Q: Which surface of the tail terminator protein does this minibinder cover?

A: It covers a patch of beta strands and adjoining loops, where nonpolar side chains lie among charged ones. Every structure and outcome discussed here is a computational prediction, not a measurement.

Q: The target sequence is: MSWPDIEKALTKAHREDTGVQTGTKVPDNVETLQKFVRISRGPGSDDMITDSPTVDVECFSTDYGTAAALAEAVRQWFHALNGRKVNGVLVDRVRTAVAPAWVDYRNPGTNRFVASYALEHRQSD

The 85-residue starting binder is: SEAERRFLRRLGITDEDRRGIRNPRRMPPKQFRRLVRIFRRHAPRNARAIRQMERAYRRAQGPSRAQINALRFFFRLILESLADQ

Here is the predicted structure of the unmutated complex.
């Protein structure tokens, strides 16, 4: 069981739901953006473990408080995915693997909050 | 880069450490604790992220792959932050 293109599905859904710029890669001009969200699939899981994708999220802003608030809003958005289809797969459960925390970004004027989420799904029988 | 590796070595982060972060499930607790101490000393602004890494490490010793993946991600981000100083 896998979610091909989960990155595309999540970025599209988040953009449509919230209106916040969301992508899989950090744009060259991120230092100028009031809000940006990067959603990327975490490193591949061990082949011996059930496929429960981990999604890494980086929330950017020129303002610390804005970045922190954005990260919490994204966390709430992820937890609201319960019972919703993403890329044709019903999300059974969302868990916060690592809660949002500030992590230095190379440009000191850019604030970045980072979190990781685990998405669990139920096979459609 | 070689310059980044040299800088990290000056902080006490060895090439063995850099290989170990790619598979944190196999990282011995003594190695992990030493890296955390280095991070706290040289990246104190990241204190909350470092605390989250400690929690993820404890959970990564169980069956959950989500904690392992998150720990790899956070290791990479913290090391990049240190190297960019």
């Amino acid at each position: 069981m896998s979610w091909p293109d989960i990155e595309k599905a999540l970025t599209k859904a988040h953009r449509e739901d919230t209106g916040v710029q969301t992508g899989t890669k950090v744009p060259d001009n991120v230092e100028t953006l009031q809000k940006f969200v990067r959603i990327s699939r975490g490193p591949g899981s061990d082949d011996m473990i059930t496929d429960s994708p981990t999604v890494d999220v980086e929330c950017f802003s020129t303002d610390y408080g804005t970045a922190a608030a954005l990260a919490e809003a994204v966390r709430q958005w992820f937890h609201a995915l319960n019972g919703r289809k993403v890329n044709g797969v019903l999300v059974d459960r969302v868990r916060t693997a690592v809660a949002p925390a500030w992590v230095d970004y190379r440009n000191p004027g850019t604030n970045r909050f980072v979190a990781s989420y685990a998405l669990e799904h139920r096979q459609s029988d | 880069s070689e310059a980044e590796r040299r800088f990290l070595r000056r902080l006490g982060i060895t090439d063995e450490d850099r290989r170990g972060i790619r598979n944190p499930r196999r990282m011995p607790p003594k190695q992990f604790r030493r890296l955390v101490r280095i991070f706290r000393r040289h990246a104190p602004r990241n204190a909350r992220a470092i605390r989250q890494m400690e929690r993820a490490y404890r959970r990564a010793q169980g069956p959950s792959r989500a904690q392992i993946n998150a720990l790899r991600f956070f290791f990479r981000l913290i090391l990049e932050s240190l190297a960019d100083q």

How do they meet?

A: Binder helix 5 lies across the strands, with Phe73, Phe74 and Leu77 around target Val114. Helix 4 and the loop before it meet the target from Val98 to Asp104.

Q: What does Phe74Leu do to the binder?

A: It is predicted to strengthen binding, and the mutant becomes the current lead. Phenylalanine touches target Val98 and Val114, while leucine keeps only Val98. Binder Ala70 also loses target Val98, and binder Phe73 loses target Glu58. Leucine may fit more easily, but these losses do not explain the gain.

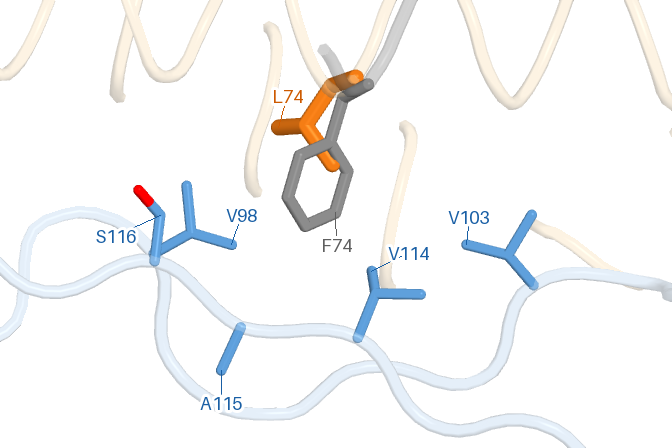
Phe74Leu near target Val98 and Val114, with the old side chain gray, the new one orange and target residues blue. Dashes in these pictures mark polar contacts in a single prediction; the text goes by what most predictions agree on, which may be fewer bonds.

Q: And the same swap next door, Phe73Leu?

A: The modelled interface deteriorates, so Phe73 stays. Both side chains reach target Asp56 and Val114, but the broad ring probably covers the strands more fully.

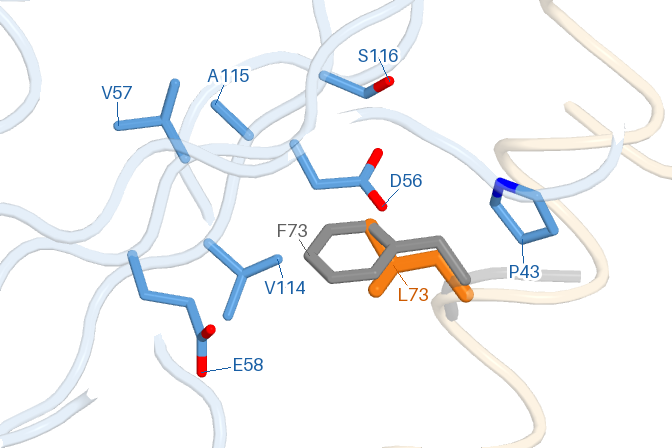
Phe73Leu beside target Asp56, Glu58 and Val114.

Q: What about Pro63Gly, in the loop before helix 5?

A: It is predicted to stabilize the complex greatly and joins the current lead. Neither residue has a lasting contact with the target. Glycine frees a backbone that proline restricts, which may let the helix settle better.

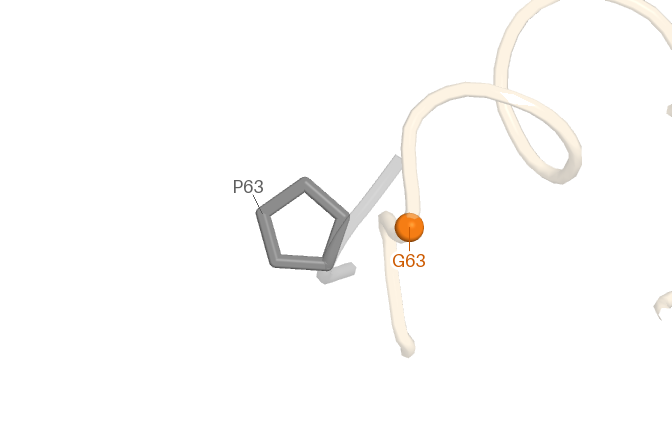
Pro63Gly, with no target residue near enough to draw.

Q: How does Phe73Lys fare?

A: Predicted binding weakens sharply, and the swap is dropped. Where the ring rests against target Asp56 and Val114, the lysine mutant cannot be placed reliably at all. A possible charge pair with the aspartate seems a poor substitute for aromatic packing.

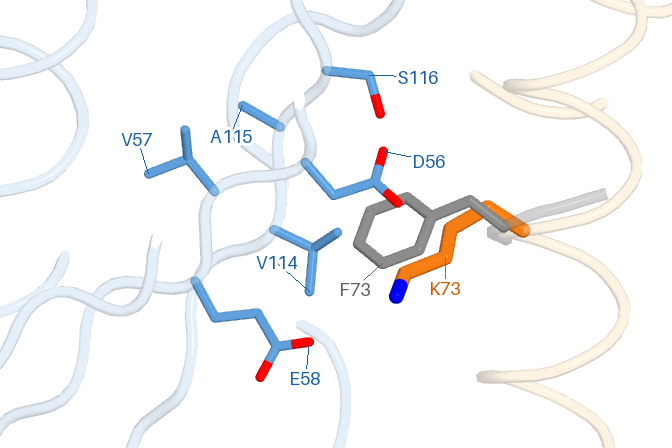
Phe73Lys with target Asp56, Glu58 and Val114.

Q: What happens with Phe7Gln/Gly20Ala/Arg26Lys/Ile78Leu?

A: The modelled interface improves, and all four swaps are carried forward. They sit in helix 1, helix 2, a loop and helix 5, respectively, and none consistently touches the target before or after. Alanine and leucine favor helices more than the residues they replace, so the fold may benefit, but no single swap can be credited.

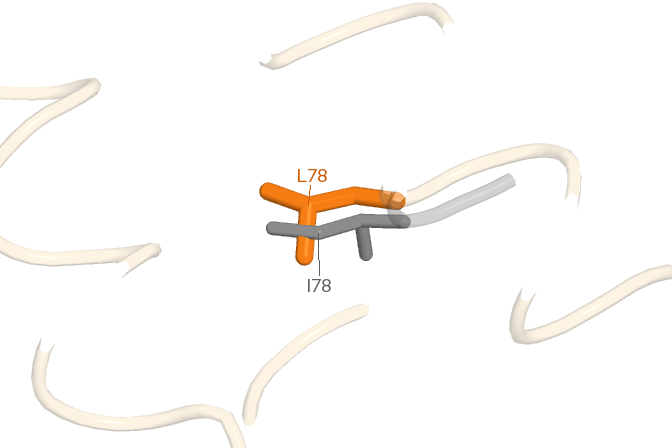
Ile78Leu, with no target residue within drawing range.

Q: And His42Tyr/Met53Ala/Ala66Pro/Asn69Phe?

A: Predicted binding is about the same, so the current lead stands. Binder positions 42 and 53, in helices 3 and 4, stay out of steady contact. In helix 5, proline rests on target Ala118, which alanine only grazes. Phenylalanine gives up the asparagine's hydrogen bond to target Thr54 but lies against Thr54 and Gly44. Packing on target Ala97 and Val98 also grows, so gains and costs may cancel.

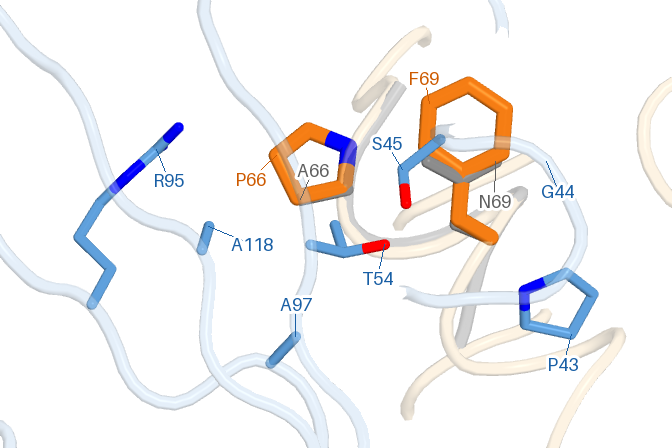
Asn69Phe and Ala66Pro near target Gly44, Thr54 and Ala118.

Q: What does Arg76His do in helix 5?

A: It leaves the modelled interface about as good as before and is not kept. Histidine reaches target Pro43, whereas arginine has no regular partner, and binder Arg65 picks up target Met48. Added contacts need not make a better design.

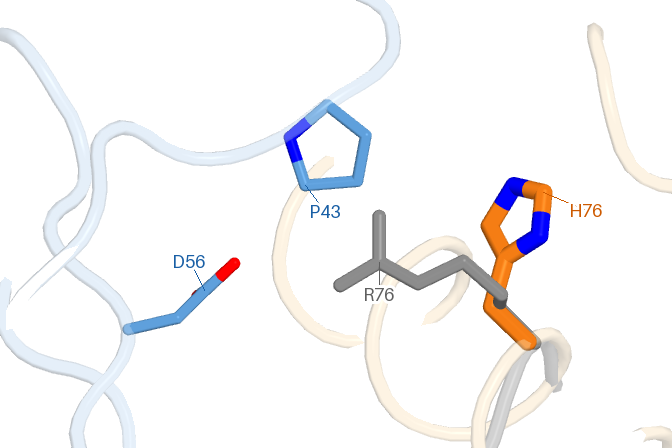
Arg76His beside target Pro43 and Asp56.

Q: And Ser81Arg, farther along that helix?

A: The predicted stability of the complex hardly moves, so serine remains. Serine hydrogen-bonds to target Asp104, while arginine lies against it, bonds to its backbone and forms a salt bridge. However, the new positive charge approaches target Arg112, and binder Asn46 loses its contact with target Val103, which may offset the benefit.

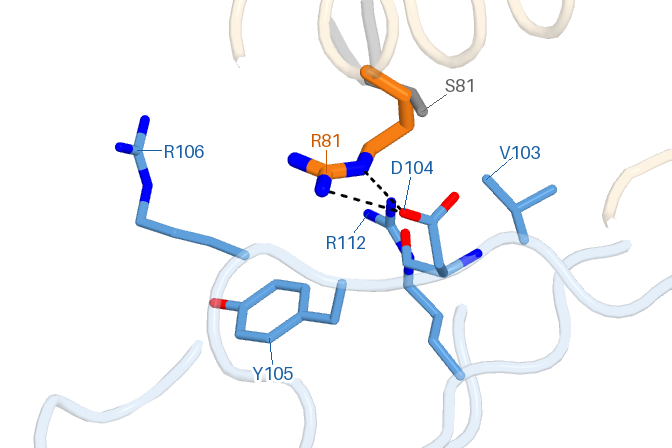
Ser81Arg with target Asp104 and Arg112.

Q: How about Ala49Tyr, in helix 4?

A: It is predicted to weaken binding and is set aside. Alanine only skims target Ala101, Trp102 and Val103, while tyrosine presses on Ala101, Val103 and Val114. The preceding binder loop gains contacts too, but hydrogen bonds from binder Asn69 to target Thr54 and binder Ser81 to target Asp104 disappear. The bulky ring may nudge helix 5 out of position.

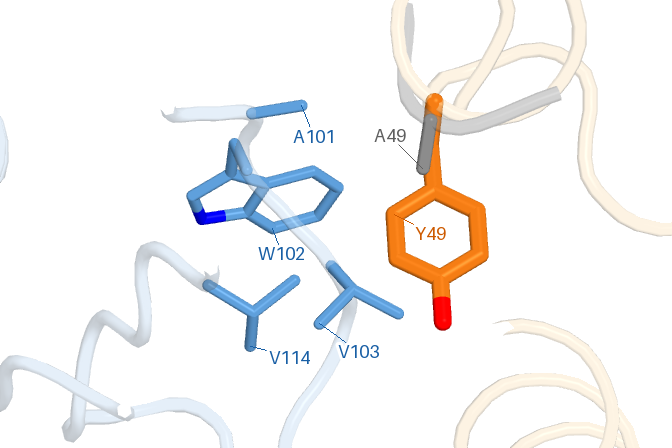
Ala49Tyr near target Ala101, Val103 and Val114.

Q: What comes of Arg45Leu, in that loop?

A: Predicted binding holds level, and the current lead is unchanged. Either side chain leans on target Trp102, suggesting that this contact needs no charge. Binder Gln52 gains a hydrogen bond to the backbone of target Ala99, without evident benefit.

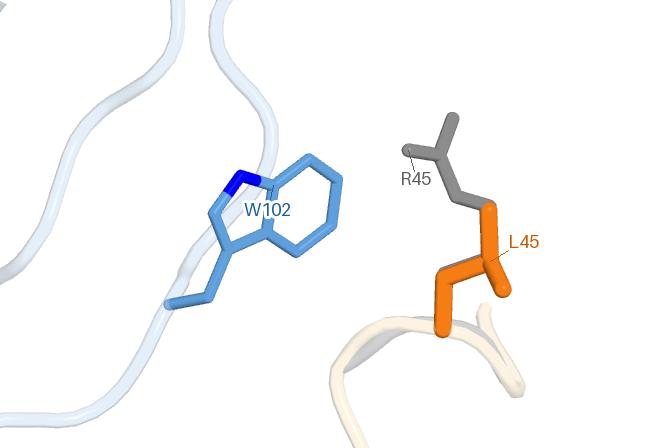
Arg45Leu beside target Trp102.

Q: And Ala66Leu, in helix 5?

A: The modelled interface is neither clearly better nor worse, so alanine stays. Leucine turns glancing contacts with target Arg95 and Ala97 into firmer packing. Other contacts shift around target Val98, and binder Asn69 loses its hydrogen bond to target Thr54, in what looks like an even trade.

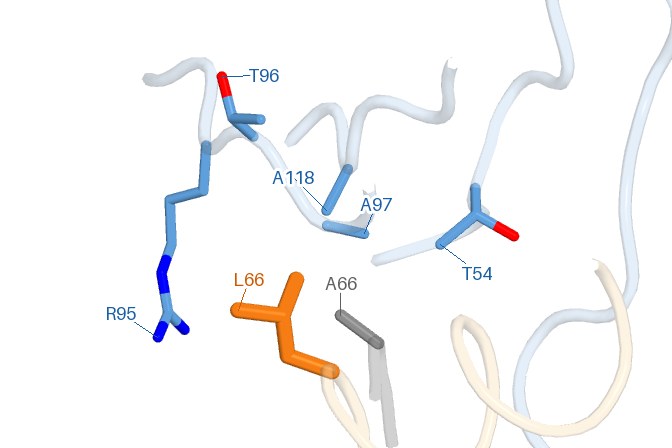
Ala66Leu with target Thr54, Arg95 and Ala97.

Q: What is the effect of Leu77Asn?

A: It is predicted to destabilize the complex severely, and Leu77 is retained. This helix 5 position exchanges packing on target Val114 for a hydrogen bond to target Arg112. Even a new salt bridge between binder Asp84 and target Arg106 does not compensate, suggesting that nonpolar cover for the valine matters more.

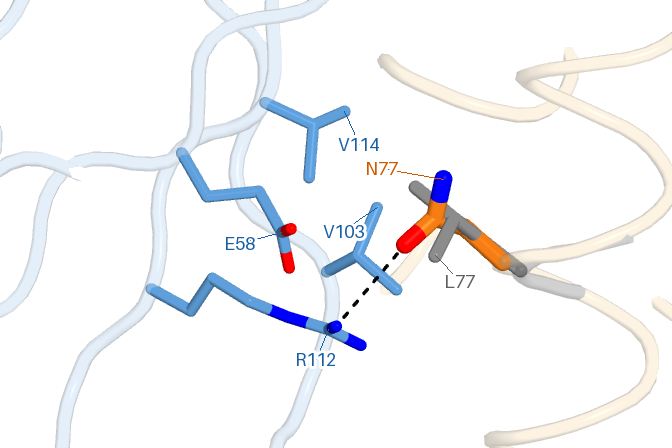
Leu77Asn near target Arg112 and Val114.

Q: How does Asn46Ser/Arg48Tyr/Asn69Thr/Ser81Arg compare?

A: The modelled interface deteriorates greatly, and none of the swaps is kept. In the binder loop, Asn46 touches target Val103 and hydrogen-bonds to both backbone and side chain of target Asp104, whereas serine scarcely reaches them. Binder Tyr48 keeps the contact with target Ala101. Binder Thr69 meets target Gly42, Pro43 and Thr54 without the old hydrogen bond, and binder Arg81 forms a salt bridge with target Asp104. Losing Asn46 is a plausible cause, though this mutant does not isolate it.

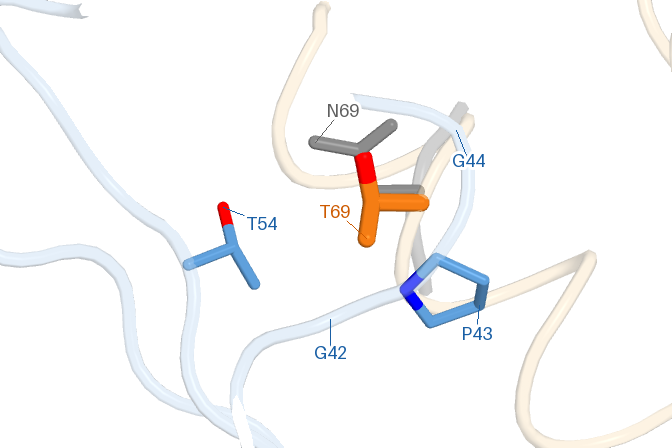
Asn69Thr with target Gly42, Pro43 and Thr54.

Q: What about Arg65Leu, early in helix 5?

A: Predicted binding is essentially unaffected, so arginine remains. It only brushes target Thr50, and leucine finds no steady partner, so this position seems to contribute little.

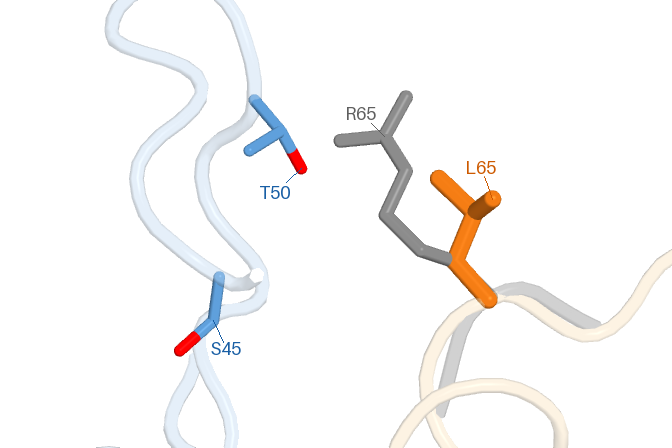
Arg65Leu near target Ser45 and Thr50.

Q: And Asn46Asp?

A: A large weakening of binding is predicted, and the current lead keeps Asn46. The contacts with target Val103 and Asp104 vanish, leaving a faint touch on target Arg106, and binder Ser81 also loses its hydrogen bond to target Asp104. Aspartate is similar in size but lacks the amide's hydrogen-bond donor, and its charge probably repels the target's aspartate.

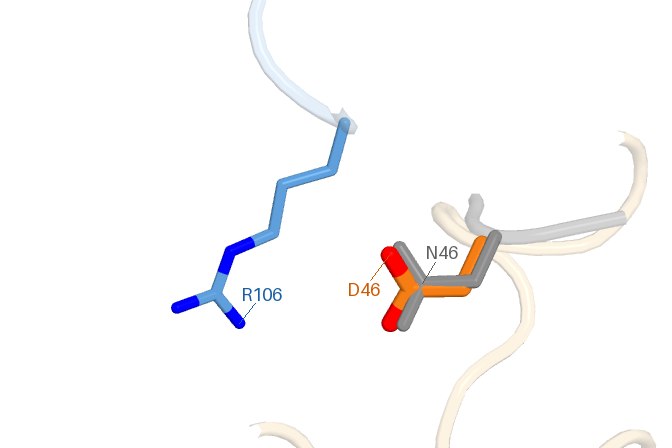
Asn46Asp near target Arg106, with the old binder laid onto the new pose.

Q: What does Ala70Val do, in helix 5?

A: It is predicted to destabilize the complex and is not adopted. Alanine lightly touches target Ala97 and Val98, while valine sits against both, and binder Asn69 loses its hydrogen bond to target Thr54. Other mutants lose that bond at no net cost, so crowding or valine's poorer fit to a helix may matter more.

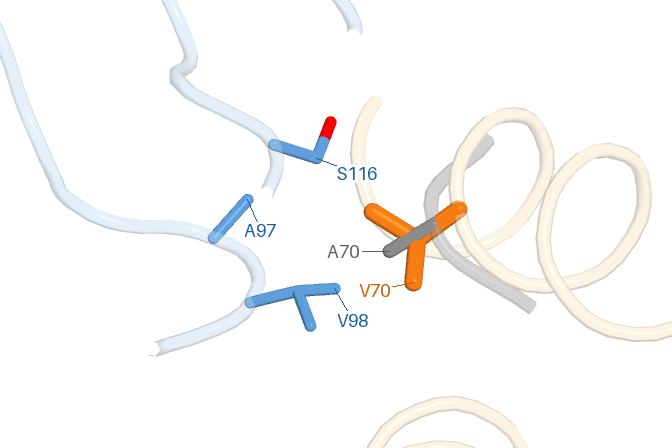
Ala70Val beside target Ala97, Val98 and Ser116.

Q: Which design comes out best overall?

A: The one carrying Phe7Gln/Gly20Ala/Arg26Lys/Pro63Gly/Phe74Leu/Ile78Leu. Its modelled interface is confident and far better than the starting one. Its sequence is: SEAERRQLRRLGITDEDRRAIRNPRKMPPKQFRRLVRIFRRHAPRNARAIRQMERAYRRAQGGSRAQINALRFLFRLLLESLADQ

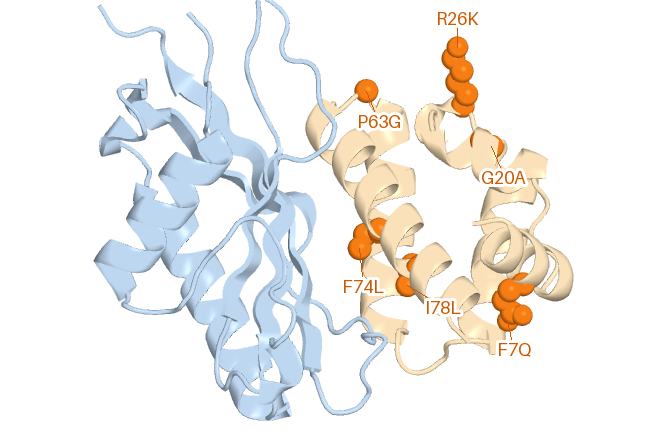
The whole final complex, with the target pale blue, the binder pale orange and side chains that differ from the start as orange spheres.

Q: So what does this target want from a binder?

A: The predictions favor nonpolar cover for target Val114 and Val98, supplied by an aromatic ring at binder position 73 and leucines at 74 and 77. They also favor a neutral amide at binder position 46 to hydrogen-bond with target Asp104, accompanied by binder Ser81. Small alanines suit binder positions 49 and 70, and glycine suits loop position 63, despite lying outside the interface.

They disfavor charge or a smaller side chain at binder position 73, polarity at 77, an acid at 46 and extra bulk at 49 or 70. Binder positions 45, 65, 66, 76 and 81 tolerate the single swaps tried, but none of those is predicted to strengthen binding.